# Substitutions in a helical minibinder against TsaE

The target is the tRNA threonylcarbamoyladenosine biosynthesis protein TsaE from Zetaproteobacteria: MQFLAVNEAATVEVACGLAARLKAGDVVALHGDLGAGKSFFSRAVMRALGVRDQALPSPTFAIIQEYDADGCRVAHMDWYRLDDAEEIEMLGVRDYFQPPWICLIEWPGRAPALLPGSVISVHLQCCDDHADARRIDIDG

The starting design is a 92-residue minibinder: SRALERSFEQIMRSLDRRSRFMRELVEGEVVDEERAIRRLRILLRRADEGIEEAKEVARRLGGSEDARRRIASLEEMRERARRRLAELEARQ

In silico complex, binder last:
Amino acid sequence: MQFLAVNEAATVEVACGLAARLKAGDVVALHGDLGAGKSFFSRAVMRALGVRDQALPSPTFAIIQEYDADGCRVAHMDWYRLDDAEEIEMLGVRDYFQPPWICLIEWPGRAPALLPGSVISVHLQCCDDHADARRIDIDG
Amino acid sequence: SRALERSFEQIMRSLDRRSRFMRELVEGEVVDEERAIRRLRILLRRADEGIEEAKEVARRLGGSEDARRRIASLEEMRERARRRLAELEARQ
């Protein structure tokens, strides 16, 4: 599915639509260049799932952030600073690819082979003329 | 604060996961020494970063006895892992 979100509110509506389809055990992989809005989109999905705490920036060390949500739990991951798939595997990321978890993974390209075959892929791209506009492609 | 408490617990969970891998490499059978060395180097670098951050957040939370004990346990595992790494490196 492809969306053109003309502003941040439209991006939140796309995220709400995705959240409505997610179930425990699902894994969402977020692709996009730096500044494409992966964290903004992730937080919008988490809020729609019922995460009540505001997501705080993780300390430089905590790569996996766990949250309670409505009827599930959320694992928000950022693989950007990890060197390779072996390091990512040693974090125990595969333990989250099952109920009660819904996983949101930023920078999945660090270890594409670790992702389950049923992964839902979200691609975020900035639009040239509008700082808040995003092109959003959801496969899965 | 509630935000700081959540941050501390998230850091500690991440350190606990790494500590389990360090324990396996320290106490377990080493089949591939080069791989074990690479894994220990990764784990130790991340443990150093994480322990420093855990101490800072614990200080901001008031430095409870429980937080100090949990961090000390991780420091002990880190020192065991450092010794194991040195042993393996000496064989190379």
């Amino acid at each position: 599915m492809q969306f053109l979100a003309v502003n941040e509110a439209a991006t939140v509506e796309v995220a709400c639509g995705l959240a409505a389809r997610l179930k425990a055990g699902d894994v969402v992989a977020l692709h996009g260049d730096l500044g494409a809005g992966k964290s903004f989109f992730s937080r919008a999905v988490m809020r729609a799932l019922g995460v009540r705490d505001q997501a705080l920036p993780s300390p430089t060390f905590a790569i996996i952030q766990e949250y309670d949500a409505d009827g599930c739990r959320v694992a928000h991951m950022d693989w950007y600073r990890l060197d390779d798939a072996e390091e990512i595997e040693m974090l125990g990321v595969r333990d989250y690819f099952q109920p009660p978890w819904i996983c949101l993974i930023e920078w999945p390209g660090r270890a594409p082979a670790l992702l389950p075959g049923s992964v839902i892929s979200v691609h975020l791209q900035c639009c040239d003329d509008h700082a808040d506009a995003r092109r959003i492609d959801i496969d899965g | 604060s509630r935000a700081l408490e959540r941050s501390f617990e998230q850091i500690m969970r991440s350190l606990d996961r790494r500590s389990r891998f360090m324990r396996e490499l320290v106490e377990g059978e080493v089949v591939d020494e080069e791989r074990a060395i690479r894994r220990l180097r990764i784990l130790l670098r991340r443990a150093d970063e994480g322990i420093e951050e855990a101490k800072e957040v614990a200080r901001r939370l008031g430095g409870s006895e429980d937080a100090r004990r949990r961090i000390a346990s991780l420091e002990e595992m880190r020192e065991r892992a450092r010794r194991r790494l040195a042993e393996l490196e000496a064989r190379q």

The site includes a TsaE loop carrying Pro59, Thr60 and Phe61, a strand with Ile64 and Glu66, and a helix where acidic Glu86 and Glu87 adjoin hydrophobic Met90 and Leu91. The binder meets it with helices 1 and 2.

All structures and binding outcomes here are computational predictions, not measurements. Each design is built on and compared with the template, meaning the best design up to that point.

## 1. S14M

Binder Ser14, in helix 1, lies against target Phe61. The design ranks worse than the starting template and has no reliable pose. The longer methionine may not fit this arrangement of the helices, but there are no contacts to confirm that.

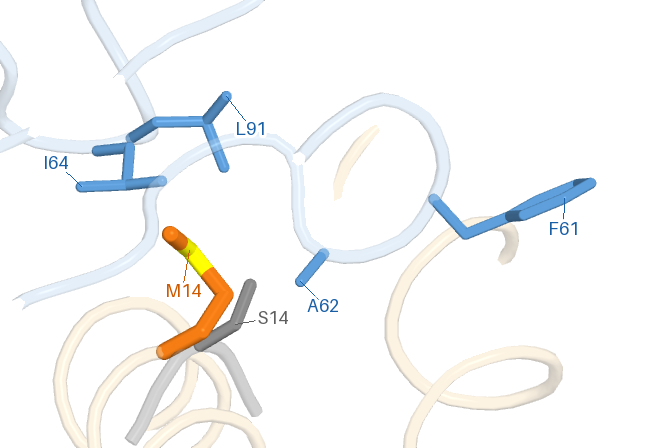
S14M near target Phe61, Ile64 and Leu91, with the old side chain in gray, the new one in orange and target residues in blue. Dashes in these pictures mark polar contacts in a single prediction; only those that persist from model to model count as bonds in the text.

## 2. L15W + R17L + I42L + A47I

In helix 1, Leu15 contacts target Phe61, while Arg17 lies on target Ile64, pairs with Glu66 and hydrogen-bonds to Tyr96 and the Leu91 backbone. In helix 2, Ile42 meets target Glu87 and Met90, and Ala47 grazes Phe61.

The combination is predicted to be deleterious. The binder cannot be placed with confidence, so the cause is unresolved, though extra bulk near target Phe61 is one possibility.

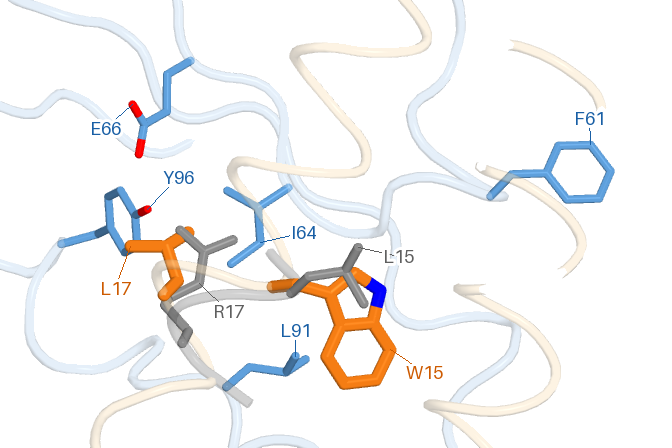
R17L and L15W with target Phe61, Ile64, Glu66, Leu91 and Tyr96.

## 3. A3R + E49L + G50T

Binder Ala3 rests on target Leu56, and Glu49 and Gly50 in helix 2 only brush target Phe61. This design ranks worse and yields no dependable pose. Threonine may crowd a spot where glycine leaves room, but its effect cannot be separated from the others.

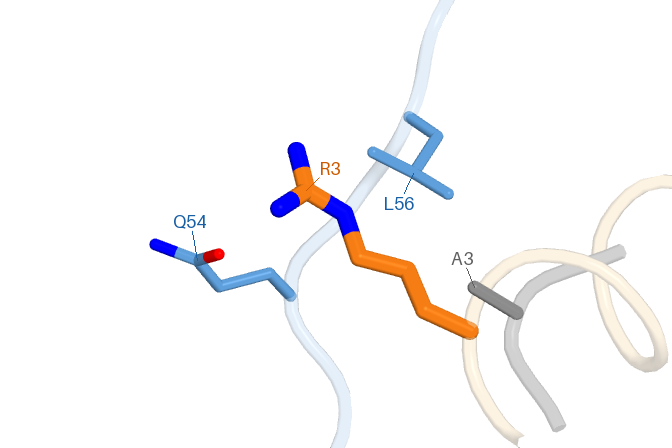
A3R beside target Gln54 and Leu56.

## 4. A3R + S14M + R46Y + A72G

Binder Ala3 and Ser14 touch target Leu56 and Phe61, respectively. Arg46, in helix 2, lies on target Phe61, pairs with Glu87 and hydrogen-bonds to the Arg81 backbone. Ala72, in helix 3, has no stable target contact.

The design ranks far better and becomes the template. The pose shifts: Met14 now lies against target Thr60, Phe61 and Ile64, and Tyr46 contacts target Leu91 and hydrogen-bonds to Glu87. Arg3 and Gly72 make no lasting contact. Binder Arg20 gains a salt bridge to target Asp95, while binder Gln10 and Ile11 lose their original contacts.

Methionine and tyrosine plausibly cover the hydrophobic patch better together, although no substitution can take sole credit. S14M alone ranks worse, so its effect appears to depend on context.

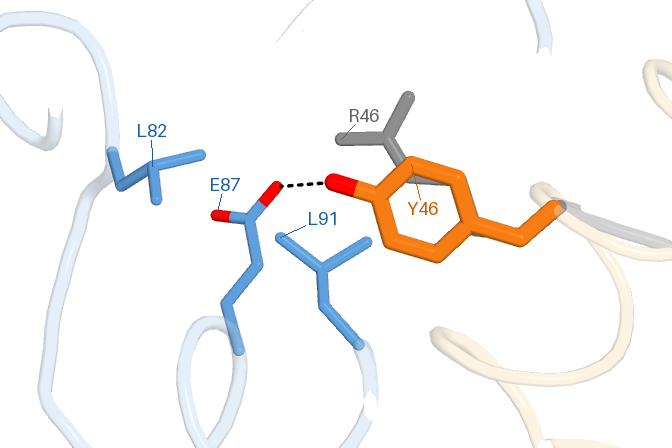
R46Y with target Leu82, Glu87 and Leu91, the old binder laid onto the new pose.

## 5. I11T + F21Y + Y46M + E53T

Binder Ile11 skims the target loop from Leu56 to Phe61, and Phe21 sits on target Met90 and Gly92. Tyr46 contacts target Glu87 and Leu91, while Glu53, in helix 2, hydrogen-bonds to target Ser58 and Thr60.

The predicted effect is strongly deleterious, and no trustworthy pose emerges. Methionine lacks the tyrosine hydroxyl and threonine lacks glutamate's reach, so hydrogen bonds may be lost at separate parts of the site.

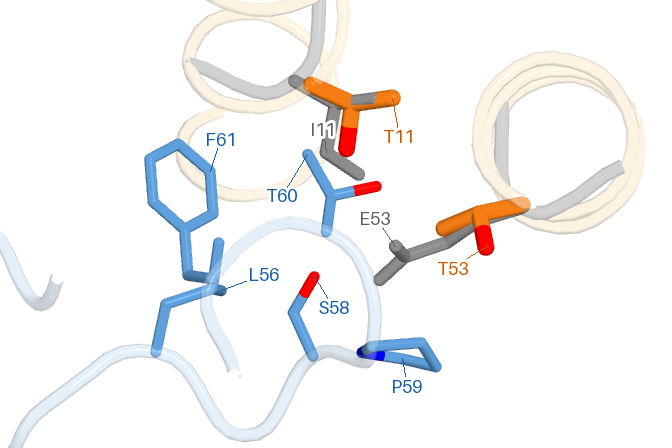
E53T and I11T by target Leu56, Ser58, Pro59, Thr60 and Phe61, with the variant laid onto the earlier design's pose.

## 6. R35T + R39Y + L43R + G50L

Along helix 2, Arg35 and Arg39 form salt bridges to target Glu86, with Arg39 also reaching Glu89 and Met90. Leu43 rests on target Met90, and Gly50 just reaches target Thr60.

This set ranks far worse, with the binding mode left uncertain. It removes positive charge facing the glutamates and puts a charge against hydrophobic Met90, either of which could be costly.

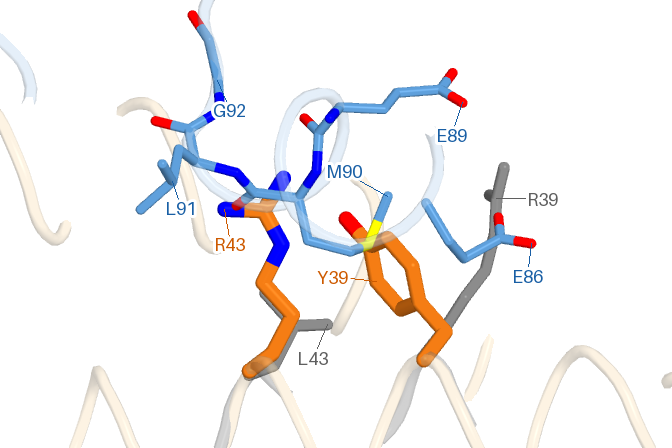
R39Y and L43R near target Glu86, Glu89, Met90 and Leu91, with the variant laid onto the earlier design's pose.

## 7. R17M + F21Y + I42V

Binder Arg17 pairs with target Glu66 and hydrogen-bonds to Tyr96. Phe21 covers target Met90 and Gly92, and Ile42 touches target Glu86, Glu87 and Met90.

Together the substitutions rank far worse. Met17 lies against target Gly92, Asp95 and Tyr96 without polar bonds, Tyr21 keeps the same neighbours, and the smaller Val42 loses target Glu86. Binder Glu53 also loses its bond to the target Thr60 backbone. These losses may add up, but the contacts do not identify a main cause.

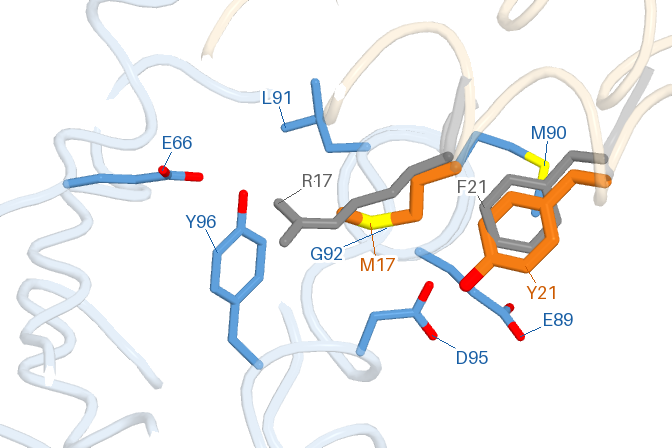
R17M and F21Y with target Glu66, Met90, Gly92, Asp95 and Tyr96.

## 8. R6K + R18L + E49L

Binder Arg6 forms a salt bridge with target Asp68, and Arg18 lies on target Leu91 and hydrogen-bonds to its backbone. Glu49 has no consistent partner.

The combination is predicted to be beneficial and is carried forward as the template. Lys6 keeps the salt bridge and adds target Ala55, Leu18 meets target Phe61, and Leu49 settles on target Thr60. Binder Met14 gains target Leu91, although Arg17 loses its pairing with target Glu66. Swapping charged side chains for leucines probably suits the nonpolar surface around Phe61, but the individual contributions are unknown.

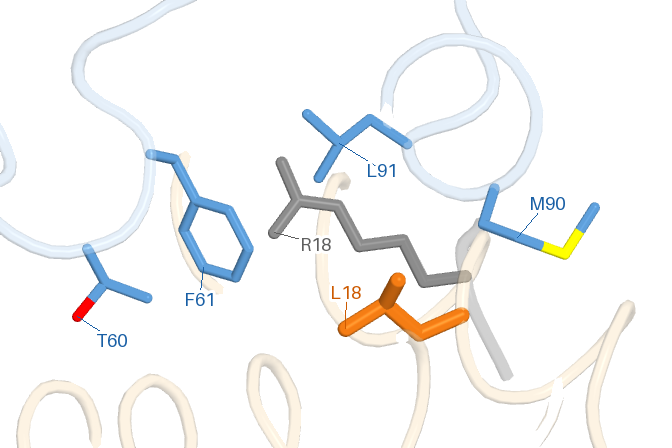
R18L among target Thr60, Phe61, Met90 and Leu91.

## 9. Q10F

Gln10, in helix 1, lies against target Glu66 and hydrogen-bonds to the Ile64 backbone. The design ranks better and replaces the template.

Phe10 contacts target Ser58, Phe61 and Glu66. The gain belongs to this substitution alone, and the likely reason is that an aromatic ring against Phe61 buries enough nonpolar surface to outweigh the lost hydrogen bond.

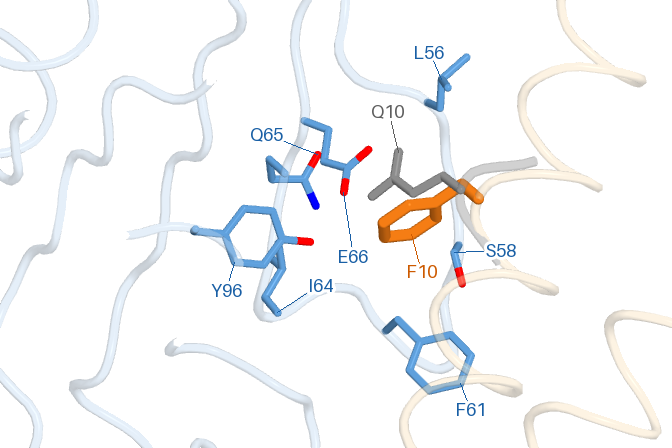
Q10F with target Ser58, Phe61, Ile64 and Glu66.

## 10. R17I

Binder Arg17 now pairs with target Asp95 and hydrogen-bonds to Tyr96 and the Leu91 backbone. Isoleucine is predicted to be neutral, and the template stays.

Ile17 merely touches target Asp95. The arginine's polar bonds seem to give little net benefit here, perhaps because they compete with water.

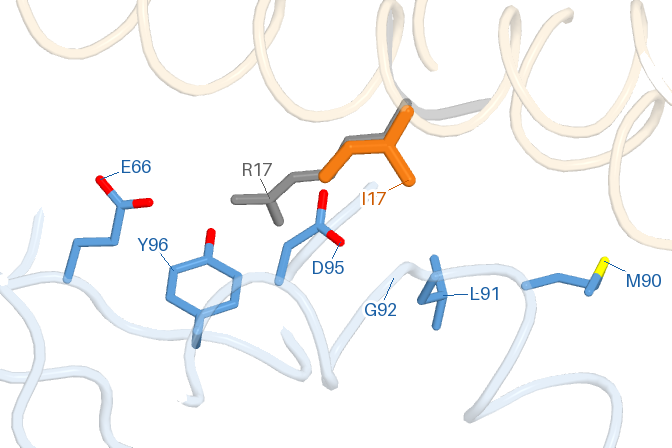
R17I near target Leu91, Asp95 and Tyr96.

## 11. E33D + G50A + E79A

Binder Glu33 (helix 2) and Glu79 (helix 3) have no stable target contacts, while Gly50 grazes target Thr60 and Phe61. The ranking is essentially unchanged, so the template is kept.

Ala50 meets target Phe61, and Asp33 and Ala79 remain uninvolved. Binder Phe21 gains target Gly92, but Leu15 loses target Phe61 and the Leu49 backbone loses its bond to target Thr60. A methyl group seems to fit at position 50, with gains and losses possibly cancelling.

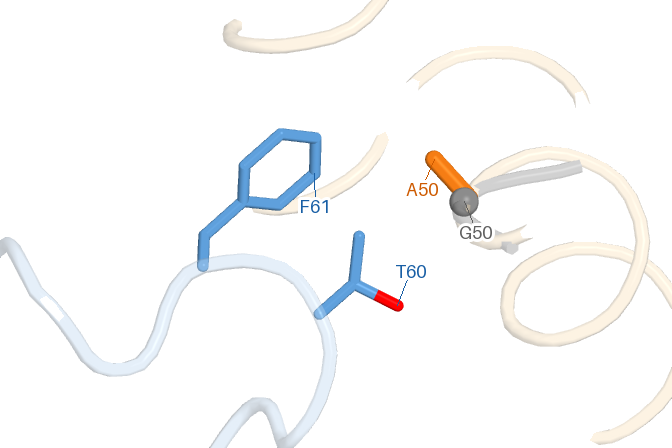
G50A beside target Thr60 and Phe61.

## 12. F10L + L18S + R39Q

Binder Phe10 and Leu18 both contact target Phe61, and Arg39 lies on target Met90 and pairs with Glu86. The set is predicted to be strongly deleterious.

Leu10 retains only target Glu66, Ser18 hardly reaches target Met90, and Gln39 hydrogen-bonds to target Glu86 in place of the salt bridge. Uncovering Phe61 is a likely cost, consistent with the benefit of Q10F, though the lost charge may also matter.

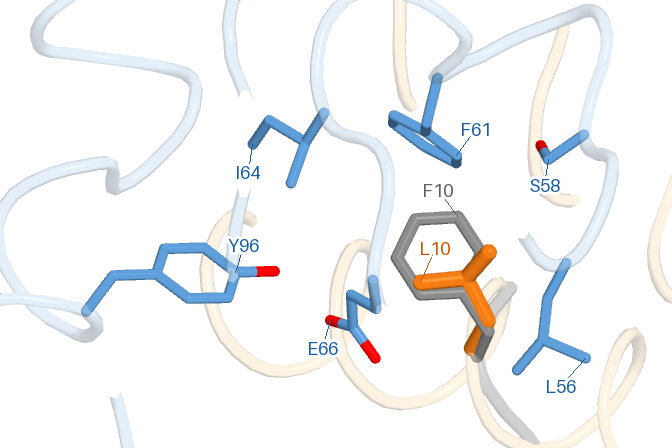
F10L with target Ser58, Phe61, Ile64 and Glu66.

## 13. R17K + R35Q + E53Q

Binder Arg17 bonds to target Leu91, Asp95 and Tyr96, Arg35 pairs with target Glu86, and Glu53 hydrogen-bonds to target Ser58 and Thr60. This design ranks worse.

Lys17 keeps Asp95 and Tyr96 as partners, Gln35 offers Glu86 only a hydrogen bond, and Gln53 retains just a bond to the Thr60 side chain. Since position 17 tolerates even isoleucine, the neutralised charges at 35 and 53 are the likelier causes.

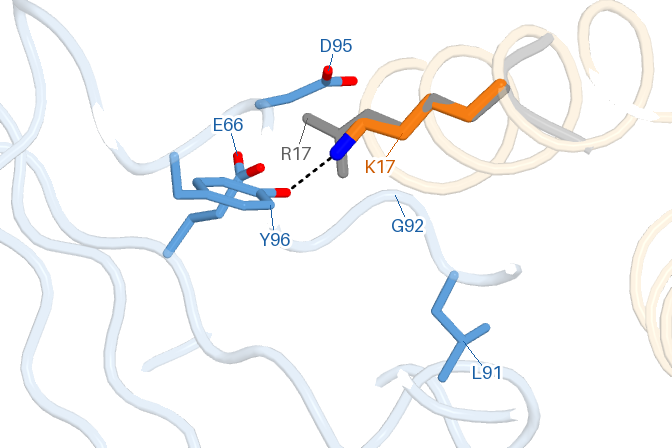
R17K near target Leu91, Asp95 and Tyr96.

## 14. L49Y

Binder Leu49 rests on target Thr60 and hydrogen-bonds to it through its backbone. With tyrosine the design ranks about the same, and leucine is retained.

Tyr49 still contacts target Thr60, without the backbone bond. The larger ring finds no new partner, which may be why it adds nothing.

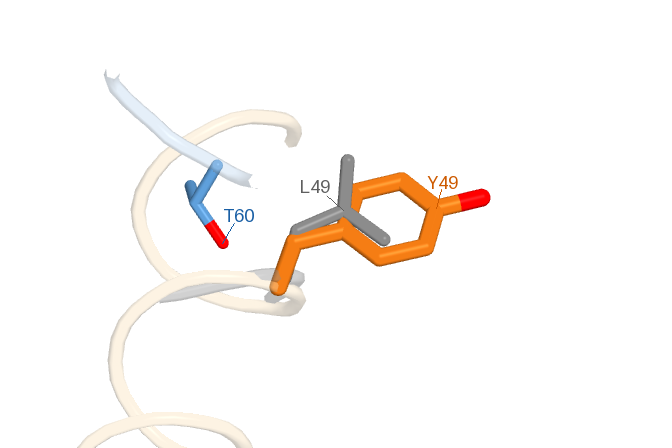
L49Y against target Thr60.

## 15. R35Y + R45Q + L49F

In helix 2, Arg35 and Arg45 form salt bridges to target Glu86 and Glu87, respectively, and Leu49 sits on target Thr60. The predicted effect is deleterious.

Tyr35 only lies against Glu86, Gln45 disengages, and binder Arg39 and Ile42 also lose Glu86. Phe49 preserves the leucine's contacts, so weaker charge pairing with the acidic helix is the more plausible explanation.

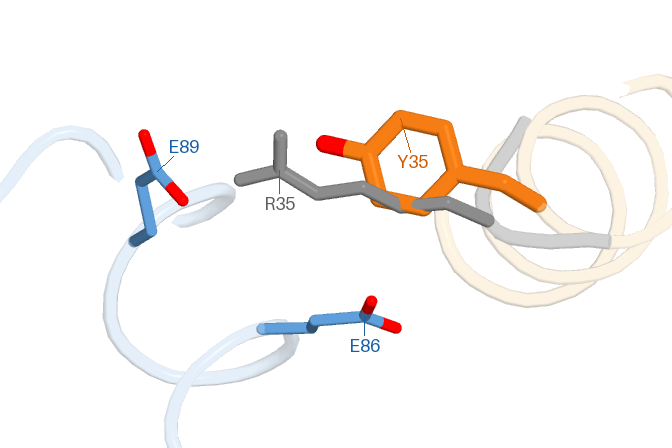
R35Y with target Glu86 and Glu89.

## 16. E9D + M14Q + E29L + A67Q

Binder Met14 contacts target Phe61, Ile64 and Leu91. Glu9 (helix 1), Glu29 (a loop) and Ala67 (helix 3) have no persistent target contacts. The set is predicted to be neutral and is not adopted.

Gln14 stays on target Phe61 and hydrogen-bonds to Tyr96, while the other new residues remain unengaged. That bond may compensate for the lost packing against Ile64 and Leu91.

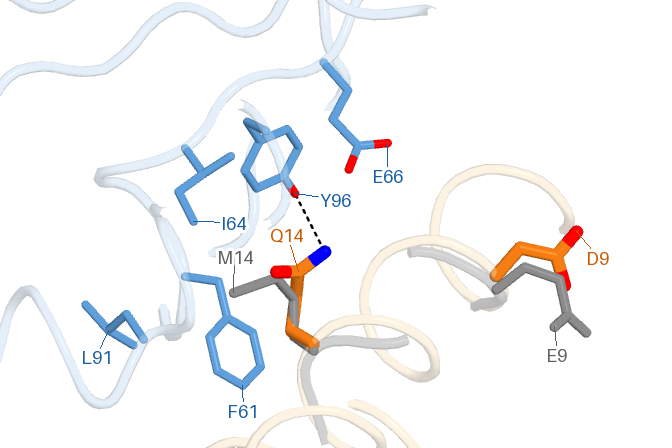
M14Q and E9D with target Phe61, Ile64, Leu91 and Tyr96.

## 17. R13V

Arg13, in helix 1, pairs with target Glu66 but also sits close to positively charged target Arg73. The design ranks level with the template, which stays.

Val13 makes no stable contact. Removing an attraction and a repulsion together may leave little net change.

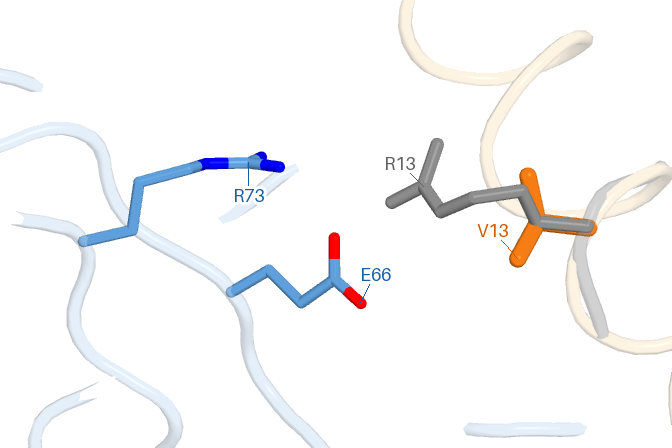
R13V near target Glu66 and Arg73.

## 18. R3L + F10L + R13H + R35G

Binder Arg3 hydrogen-bonds to the target Ala55 backbone, and Phe10 contacts target Ser58, Phe61 and Glu66. Arg13 and Arg35 pair with target Glu66 and Glu86, respectively.

The design ranks far worse, and the pose moves. Leu3 and Leu10 lie on target Pro57, His13 hydrogen-bonds to target Glu66, and Gly35 makes no contact. Binder Leu18, Arg20 and Phe21 lose target Phe61, Asp95 and Met90, respectively. As R13V alone is neutral, the loss of the Phe10 ring or the Arg35 charge is a more likely cause than the change at 13.

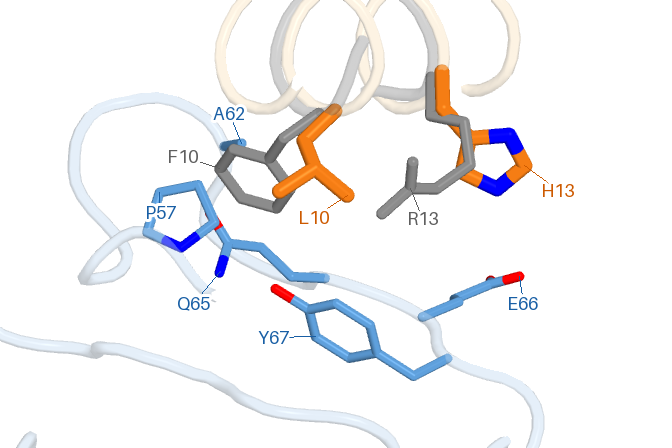
F10L and R13H with target Pro57, Gln65 and Glu66, the old binder laid onto the new pose.

## 19. R38K

Arg38, in helix 2, forms a salt bridge with target Asp84. Lysine makes no appreciable difference to the ranking, and arginine is retained.

Lys38 keeps the salt bridge and lies against target Asp84 and Glu86, suggesting that either basic side chain serves here.

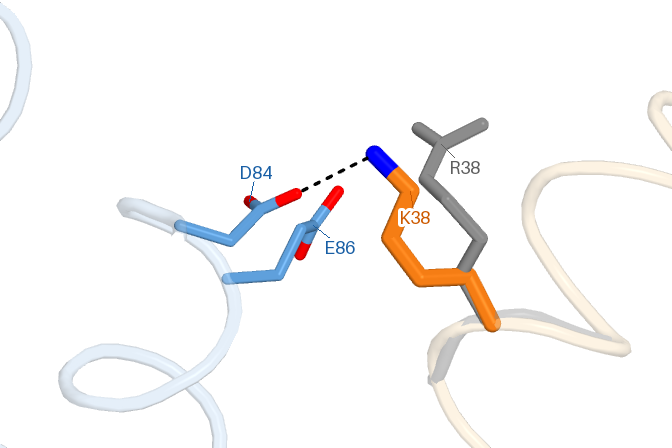
R38K with target Asp84 and Glu86.

## The best design

Design 9 is the best overall. It carries A3R + R6K + Q10F + S14M + R18L + R46Y + E49L + A72G, ranks far better than the start and has a confidently predicted interface.

Its sequence is: SRRLEKSFEFIMRMLDRLSRFMRELVEGEVVDEERAIRRLRILLRYADLGIEEAKEVARRLGGSEDARRRIGSLEEMRERARRRLAELEARQ

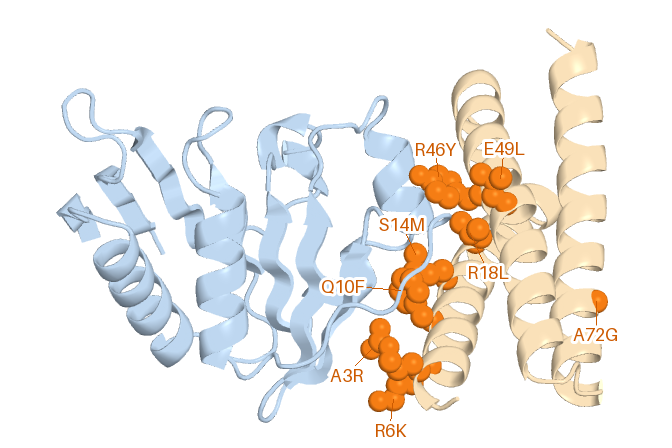
The final complex, with the target in pale blue, the binder in pale orange and side chains that differ from the start as orange spheres.

## What TsaE wants from a binder

The predictions favor a largely nonpolar enclosure around target Phe61, built from binder Phe10, Met14, Leu15, Leu18 and Tyr46. The aromatic ring at 10 has the most direct support. Position 14 appears to accept glutamine as well as methionine, and Tyr46 combines packing with a hydrogen bond to target Glu87. Binder Phe21, Ile42 and Leu43 extend the hydrophobic contact over target Met90.

They also favor positive charge at binder positions 35, 38, 39 and 45, facing target Asp84, Glu86 and Glu87, and glutamate at 53 to hydrogen-bond with target Ser58 and Thr60. There is more freedom at binder positions 13, 17, 38 and 49, where valine, isoleucine, lysine and tyrosine, respectively, are predicted to be neutral.

The changes to avoid are smaller side chains at binder positions 10 and 18, replacement of Arg35, Arg39 or Glu53, tyrosine at 21, and anything larger than alanine at 50. Each occurs in designs that rank worse, but always alongside other substitutions, so these cautions remain inferences.